# Side-chain changes in an antibody Fv against CheY

The target is the chemotaxis protein CheY from Hyphomicrobium: MKRCLIADKSEIIRTVARHYLEQAQVEVLEADSADAALALIRDKGTDAVILDWRLPGKTTIEILSALRFGDKAKRPLVIYATTENDPADLSRAFAAGANSYLMKPFDQSSFMESMANAGVAA

The starting Fv, numbered sequentially along each chain: VH: QVQLVQSGAEVKKPGSSVKVSCKASGYTSRQGPYHWVRQAPGQGLEWMGEIFPNLGKADYNQRFKGRVTITADESTSTAYMELSSLRSEDTAVYYCARPRFRGGVALAIWGQGTLVTVSS VL: DIVMTQTPLSLSVTPGQPASISCRSSQSLVNFFGDSLLHWYLQKPGQSPQLLIYEASDRFSGVPDRFSGSGSGTDFTLKISRVEAEDVGVYYCMQGVELPFTFGQGTKLEIK

Backbone model:
Amino acid sequence: MKRCLIADKSEIIRTVARHYLEQAQVEVLEADSADAALALIRDKGTDAVILDWRLPGKTTIEILSALRFGDKAKRPLVIYATTENDPADLSRAFAAGANSYLMKPFDQSSFMESMANAGVAA
Amino acid sequence: QVQLVQSGAEVKKPGSSVKVSCKASGYTSRQGPYHWVRQAPGQGLEWMGEIFPNLGKADYNQRFKGRVTITADESTSTAYMELSSLRSEDTAVYYCARPRFRGGVALAIWGQGTLVTVSS
Amino acid sequence: DIVMTQTPLSLSVTPGQPASISCRSSQSLVNFFGDSLLHWYLQKPGQSPQLLIYEASDRFSGVPDRFSGSGSGTDFTLKISRVEAEDVGVYYCMQGVELPFTFGQGTKLEIK
């Protein structure tokens, strides 16, 4: 069973995303700040993280940097979640280490496409 | 498995345009990014651009400035590349490609290629 | 644009012997976080390119361990420890650090 961390300030977003992931038999962790997200990844490990582009505490780049510091085999797959309608931003996120993206707002279909594209769910 | 299947070879006159399709299958097929790369006969690979279908927006290599248009149709899991004002030097195999899982922009999945021949 | 330069452009190898291909970039391919965004592809005769190595040294799924990548910054090397007949084709490096993404000229590997 895959484990996914939802790193987003919005309780509503985390609740909806958790519901979709649990329906797909994915174990879920949640964090509402960059420091909480990094601590959970360090302490519990995770196969993937849905990383909101505006997560409090650190920039997206700082969070991606912290994930790349450790053992490469233990790095989670990163789904970059954003409302920004800018392909250059997505390209930069991929260059920095993102493996998939999730546009907000999302429904179950678009959410599960992002998870499948990241290798989290079939 | 995600597979990319491209439209068939085309023969075109100078000054015309061509639109190549790239249909993806598999669950990850609706999301991008999808990249377009071309290869002139006996030559190397040249990146043309990419599209993120959810945005409906593309990034382009400025070398093709105004001649290339990349689009996508989420409902059919198909990306398109249109190249206009064709010249004989545009004769090439056109590939679509995309990343998978790890590797960021590393192009893990490639279509079979579409030969476009521009001749007078 | 980042210019990618491969050497040699052509290589003829006896089966079972090693091969080494160099790729040099005009700018550092190290992103802010220390990863080298350099990728290697093989295009076998009549086929589409296939990914071999990503991020300088990581083998893509299904790629034999006789392929290895090394290097950082601007100088990168692809090595094949024992060349086999199926390794024939053109090898390309690609930078993935900034738009437009760019490839090296290719290195043609042949069996002699």

All structures and binding effects here are computed, and only experiments could confirm them.

## Heavy P99F

With heavy P99F, in CDR-H3, the modelled interaction gets weaker. The proline has no lasting target contact, whereas the phenylalanine packs against target F94. However, although heavy Q31 gains a hydrogen bond to target N117, CDR-H1 lets go of target A116 and S109, which may outweigh the gains. The starting design remains the reference.

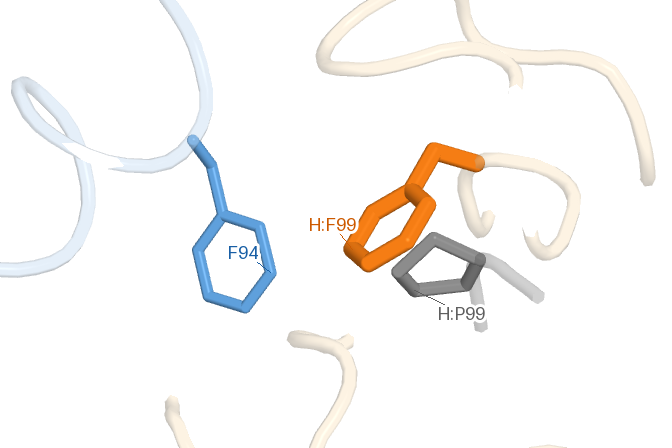
Heavy P99F beside target F94, with the old side chain gray, the new one orange and the target blue. Throughout, dashed lines are the polar contacts of just the one model drawn; the description keeps to bonds found in a majority of the models.

## Heavy P33A/P99F

Heavy P33A/P99F outperforms the reference in silico. Heavy F99 takes over the contact with target F94 from heavy P33 in CDR-H1. That loop again releases target A116 and S109, but now heavy S29 hydrogen-bonds to target E113 and N117, and the heavy Q31 backbone to target Y101.

Since heavy P99F alone is unfavorable, the alanine probably makes room for the ring or lets the loop resettle. This mutant becomes the reference.

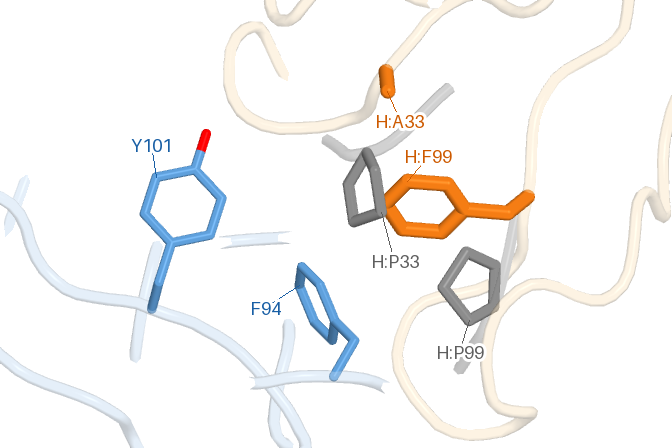
Heavy P33A/P99F with target F94 and Y101.

## Heavy L55Y and light N31E

The predicted effect of heavy L55Y with light N31E is strongly negative. In the reference, heavy L55 of CDR-H2 rests on target N85, P87, L90 and M103, while light N31 of CDR-L1 hydrogen-bonds to the backbone of target A95. The mutant cannot be placed reliably, so neither the added bulk nor the new charge can be singled out.

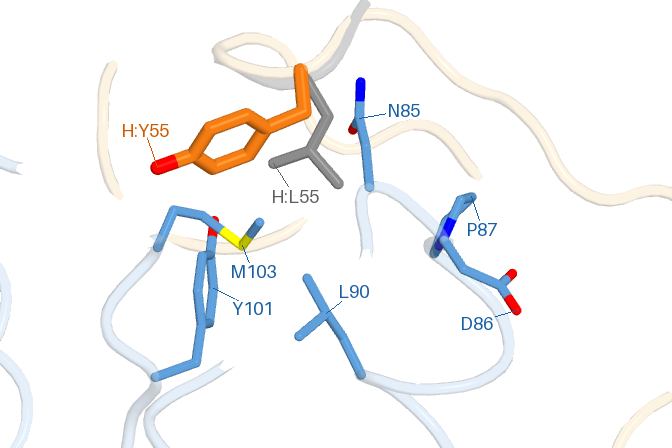
Heavy L55Y, overlaid on the reference pose, with target N85, P87, L90 and M103.

## Heavy R30F/L55R

Heavy R30F/L55R is expected to reduce affinity sharply. Phenylalanine cannot keep the salt bridge from heavy R30 in CDR-H1 to target E113, and arginine at heavy 55 brings charge to a largely nonpolar patch. Either could be costly, but the mutant's position is too uncertain to tell.

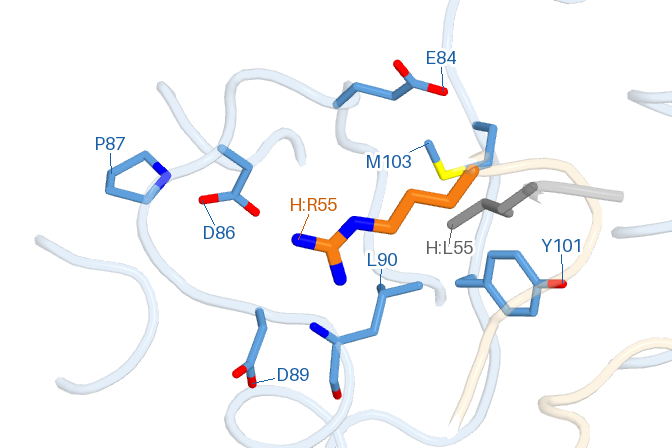
Heavy L55R near target E84, D86, P87, L90 and M103.

## Heavy L55I

Heavy L55I makes the modelled interaction stronger. Isoleucine keeps the packing against target N85, P87 and M103 and gives up L90. Elsewhere, heavy N54 now packs against target Y101, and heavy Q31 against target S114. Branching closer to the backbone may help these residues settle while keeping the position hydrophobic. The change joins heavy P33A/P99F in the reference.

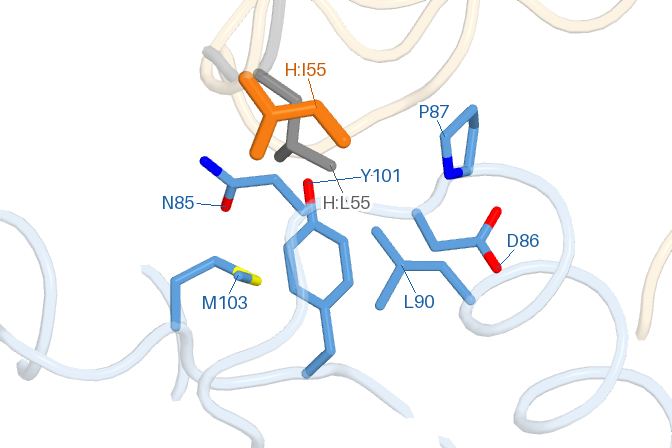
Heavy L55I with target N85, P87, L90, Y101 and M103.

## Heavy S29K

Heavy S29K underperforms by a wide margin in silico. The CDR-H1 serine hydrogen-bonds to target E113 and N117, whereas lysine only leans on N117. Despite some new contacts elsewhere, heavy Q31 also loses its bond to the backbone of target S110. A positive charge near glutamate looks attractive, but a short hydroxyl side chain seems to fit the geometry better.

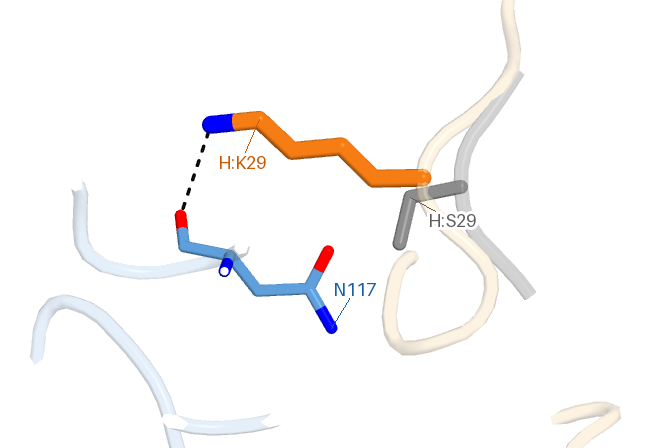
Heavy S29K beside target N117, with the reference overlaid on the mutant's pose.

## Heavy F52I/R102S

The modelled interaction gets much weaker with heavy F52I/R102S. Heavy F52 in CDR-H2 covers target P87, L90, F94 and Y101, and isoleucine no longer reaches F94. In CDR-H3, serine gives up the packing of heavy R102 against target N99, A118 and G119. Both changes shrink the contact surface, so they may share the cost.

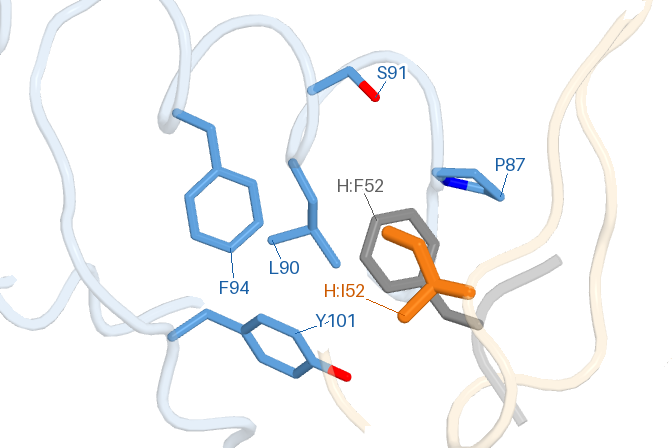
Heavy F52I with target P87, L90, F94 and Y101.

## Heavy Y27W/S29A

For heavy Y27W/S29A, both in CDR-H1, the predicted effect is markedly negative. Heavy Y27 only grazes target E113, and neither new residue holds a steady contact. Alanine lacks the hydroxyl that bonds to target E113 and N117, and heavy Q31 loses its backbone bond to target Y101. This fits a need for the serine, although the tryptophan may contribute.

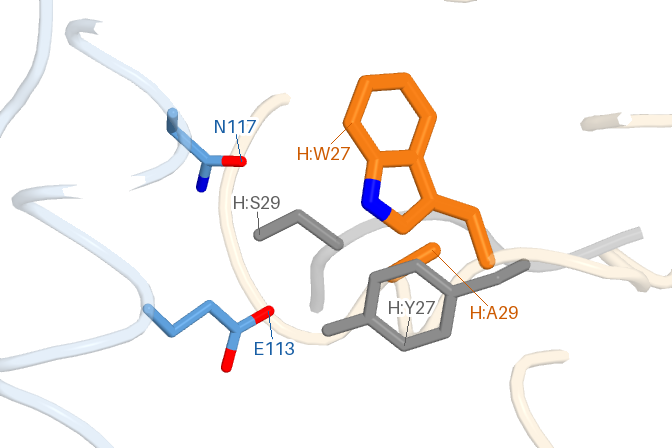
Heavy Y27W/S29A with target E113 and N117.

## Heavy F52S and light F101L

Combining heavy F52S with light F101L is expected to reduce affinity greatly. Serine removes the ring that covers the hydrophobic patch around target L90 and F94, while light F101 in CDR-L3 merely brushes target S91. The heavy change is thus the likelier cause, though no dependable pose is available to confirm it.

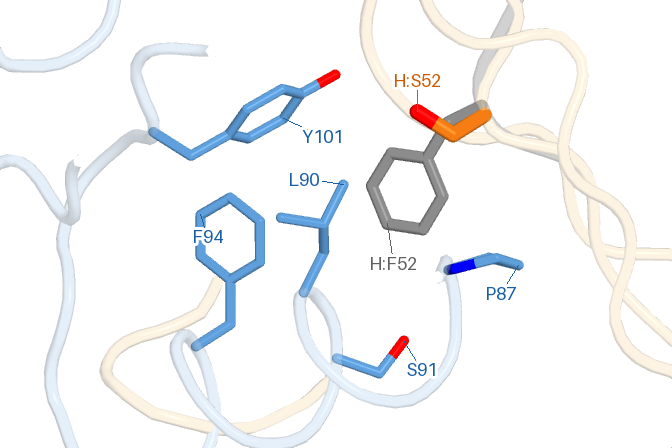
Heavy F52S, overlaid on the reference pose, with target P87, L90, F94 and Y101.

## Heavy K57F

In silico, heavy K57F underperforms severely. The CDR-H2 lysine lies along target N85 and P87 and hydrogen-bonds to the N85 backbone. A phenyl ring cannot donate that bond and may be too rigid to fit, but the mutant's own contacts are unresolved.

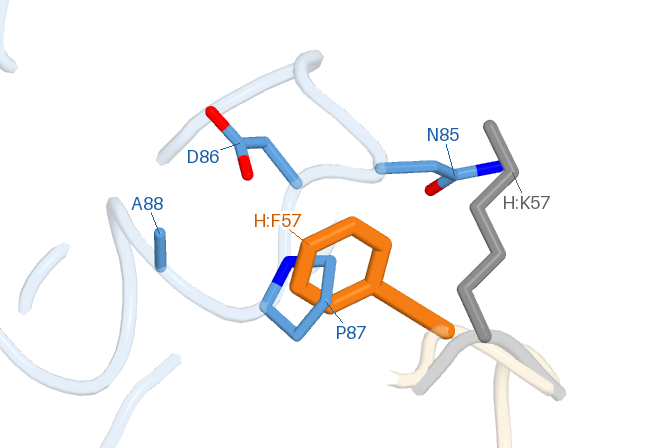
Heavy K57F, overlaid on the reference pose, with target N85, D86, P87 and A88.

## Heavy S29R/I55Q

Heavy S29R/I55Q leaves the modelled interaction far weaker. A long arginine replaces the serine that bonds to target E113 and N117, and a polar amide replaces the hydrocarbon against target P87 and M103. Both are plausible mismatches, but no trustworthy pose emerges to separate them.

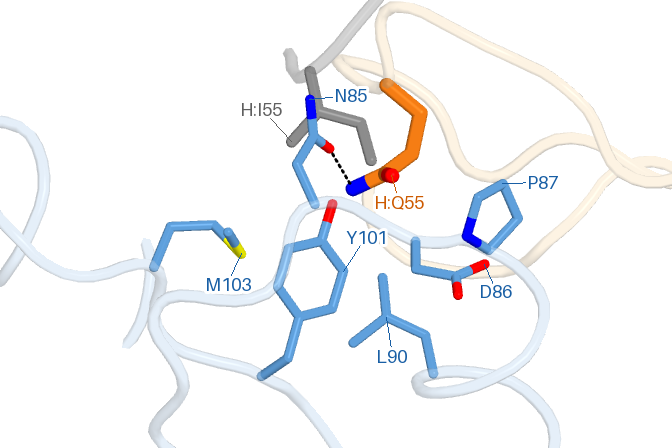
Heavy I55Q with target N85, P87, L90 and M103.

## Heavy F52W

Heavy F52W has a large negative predicted effect. Tryptophan is aromatic like the phenylalanine it replaces, yet the mutant finds no convincing placement. The space among target P87, L90, F94 and Y101 may suit a phenyl ring too closely to accept an indole.

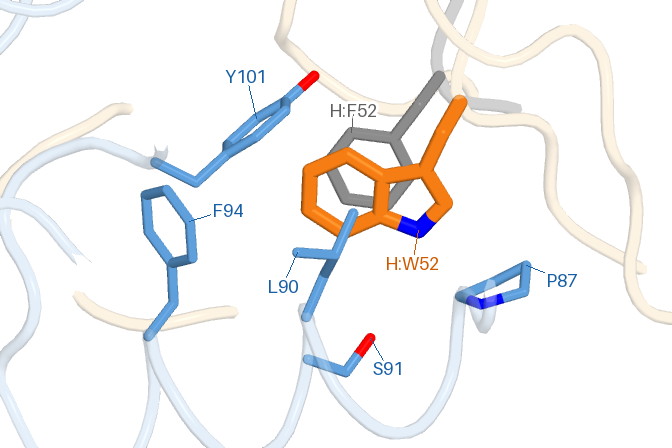
Heavy F52W with target P87, L90, F94 and Y101.

## Heavy V105L and light F32D

Together, heavy V105L and light F32D are expected to reduce affinity. In CDR-H3, leucine packs against target F94, which valine only skims. In CDR-L1, aspartate keeps the contact with target I61 and the backbone bond to target R68, but loses target A96. Putting a charge on this nonpolar surface may cost more than the leucine adds.

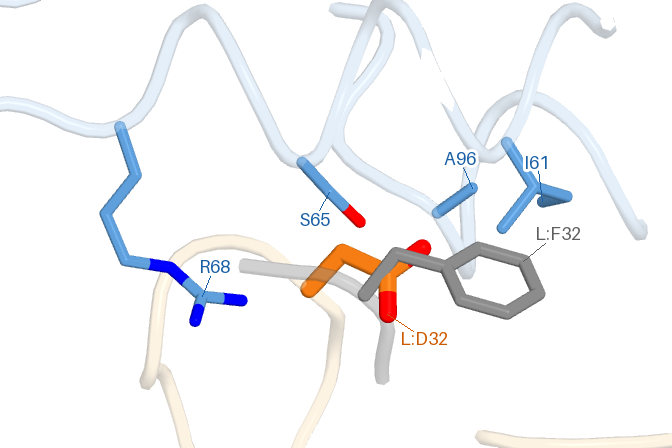
Light F32D with target I61, S65, R68 and A96.

## Heavy Q31N/F99Y

Heavy Q31N/F99Y greatly underperforms the reference in silico. The shorter asparagine still bonds to target Y101 and S114 but loses S110, E113 and N117. Tyrosine at heavy 99 fails to hold target F94, and heavy F101 slips off it too. Each change looks conservative, yet either could explain the result.

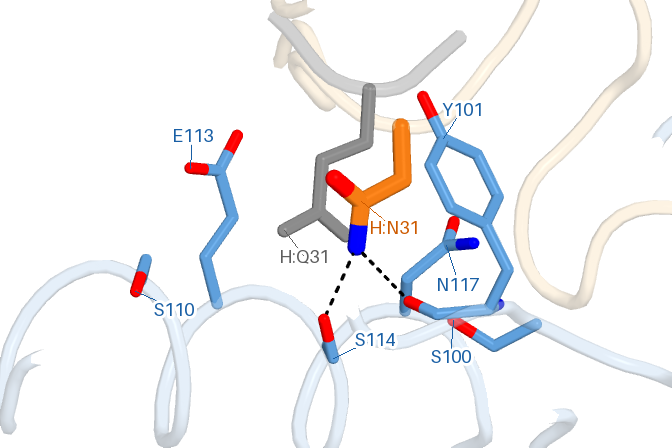
Heavy Q31N with target Y101, S110, E113, S114 and N117.

## The resulting design

The best design is heavy P33A/L55I/P99F, which far outperforms the start in silico, with a moderately confident predicted interface.

Its sequence: VH: QVQLVQSGAEVKKPGSSVKVSCKASGYTSRQGAYHWVRQAPGQGLEWMGEIFPNIGKADYNQRFKGRVTITADESTSTAYMELSSLRSEDTAVYYCARFRFRGGVALAIWGQGTLVTVSS VL: DIVMTQTPLSLSVTPGQPASISCRSSQSLVNFFGDSLLHWYLQKPGQSPQLLIYEASDRFSGVPDRFSGSGSGTDFTLKISRVEAEDVGVYYCMQGVELPFTFGQGTKLEIK

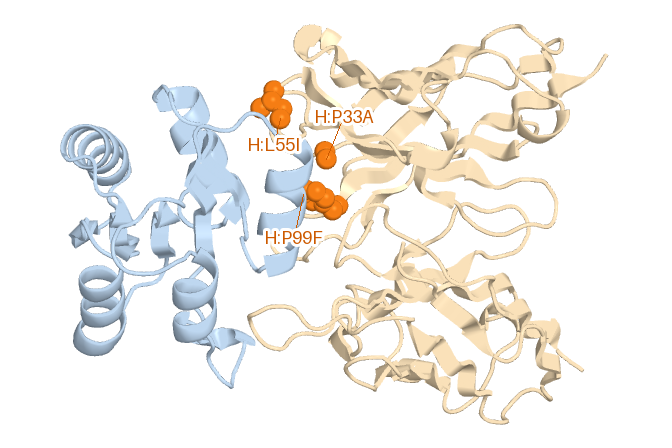
The final complex, with the target pale blue, the Fv pale orange and heavy P33A/L55I/P99F as orange spheres.

## What CheY wants from a binder

The predictions favor closely fitted nonpolar side chains over target P87, L90, F94, Y101 and M103: phenylalanine at heavy 52, isoleucine at heavy 55, and phenylalanine at heavy 99 when paired with alanine at heavy 33.

Along the target helix bearing E113, S114 and N117, they favor polar groups of the right reach, namely heavy S29, R30 and Q31. Heavy K57 supplies a donor for the backbone of target N85. Light F32 and F33 cover the surface around target A96, and acidic light-chain residues pair with target K72 and R75, though no mutant tests those salt bridges.

The predictions argue against lysine at heavy 29, tryptophan at heavy 52, phenylalanine at heavy 57 and heavy P99F alone. Less certainly, because the changes come in pairs, they also disfavor shrinking heavy 31 or 52, placing polar or aromatic residues at heavy 55, and adding acids at light 31 or 32.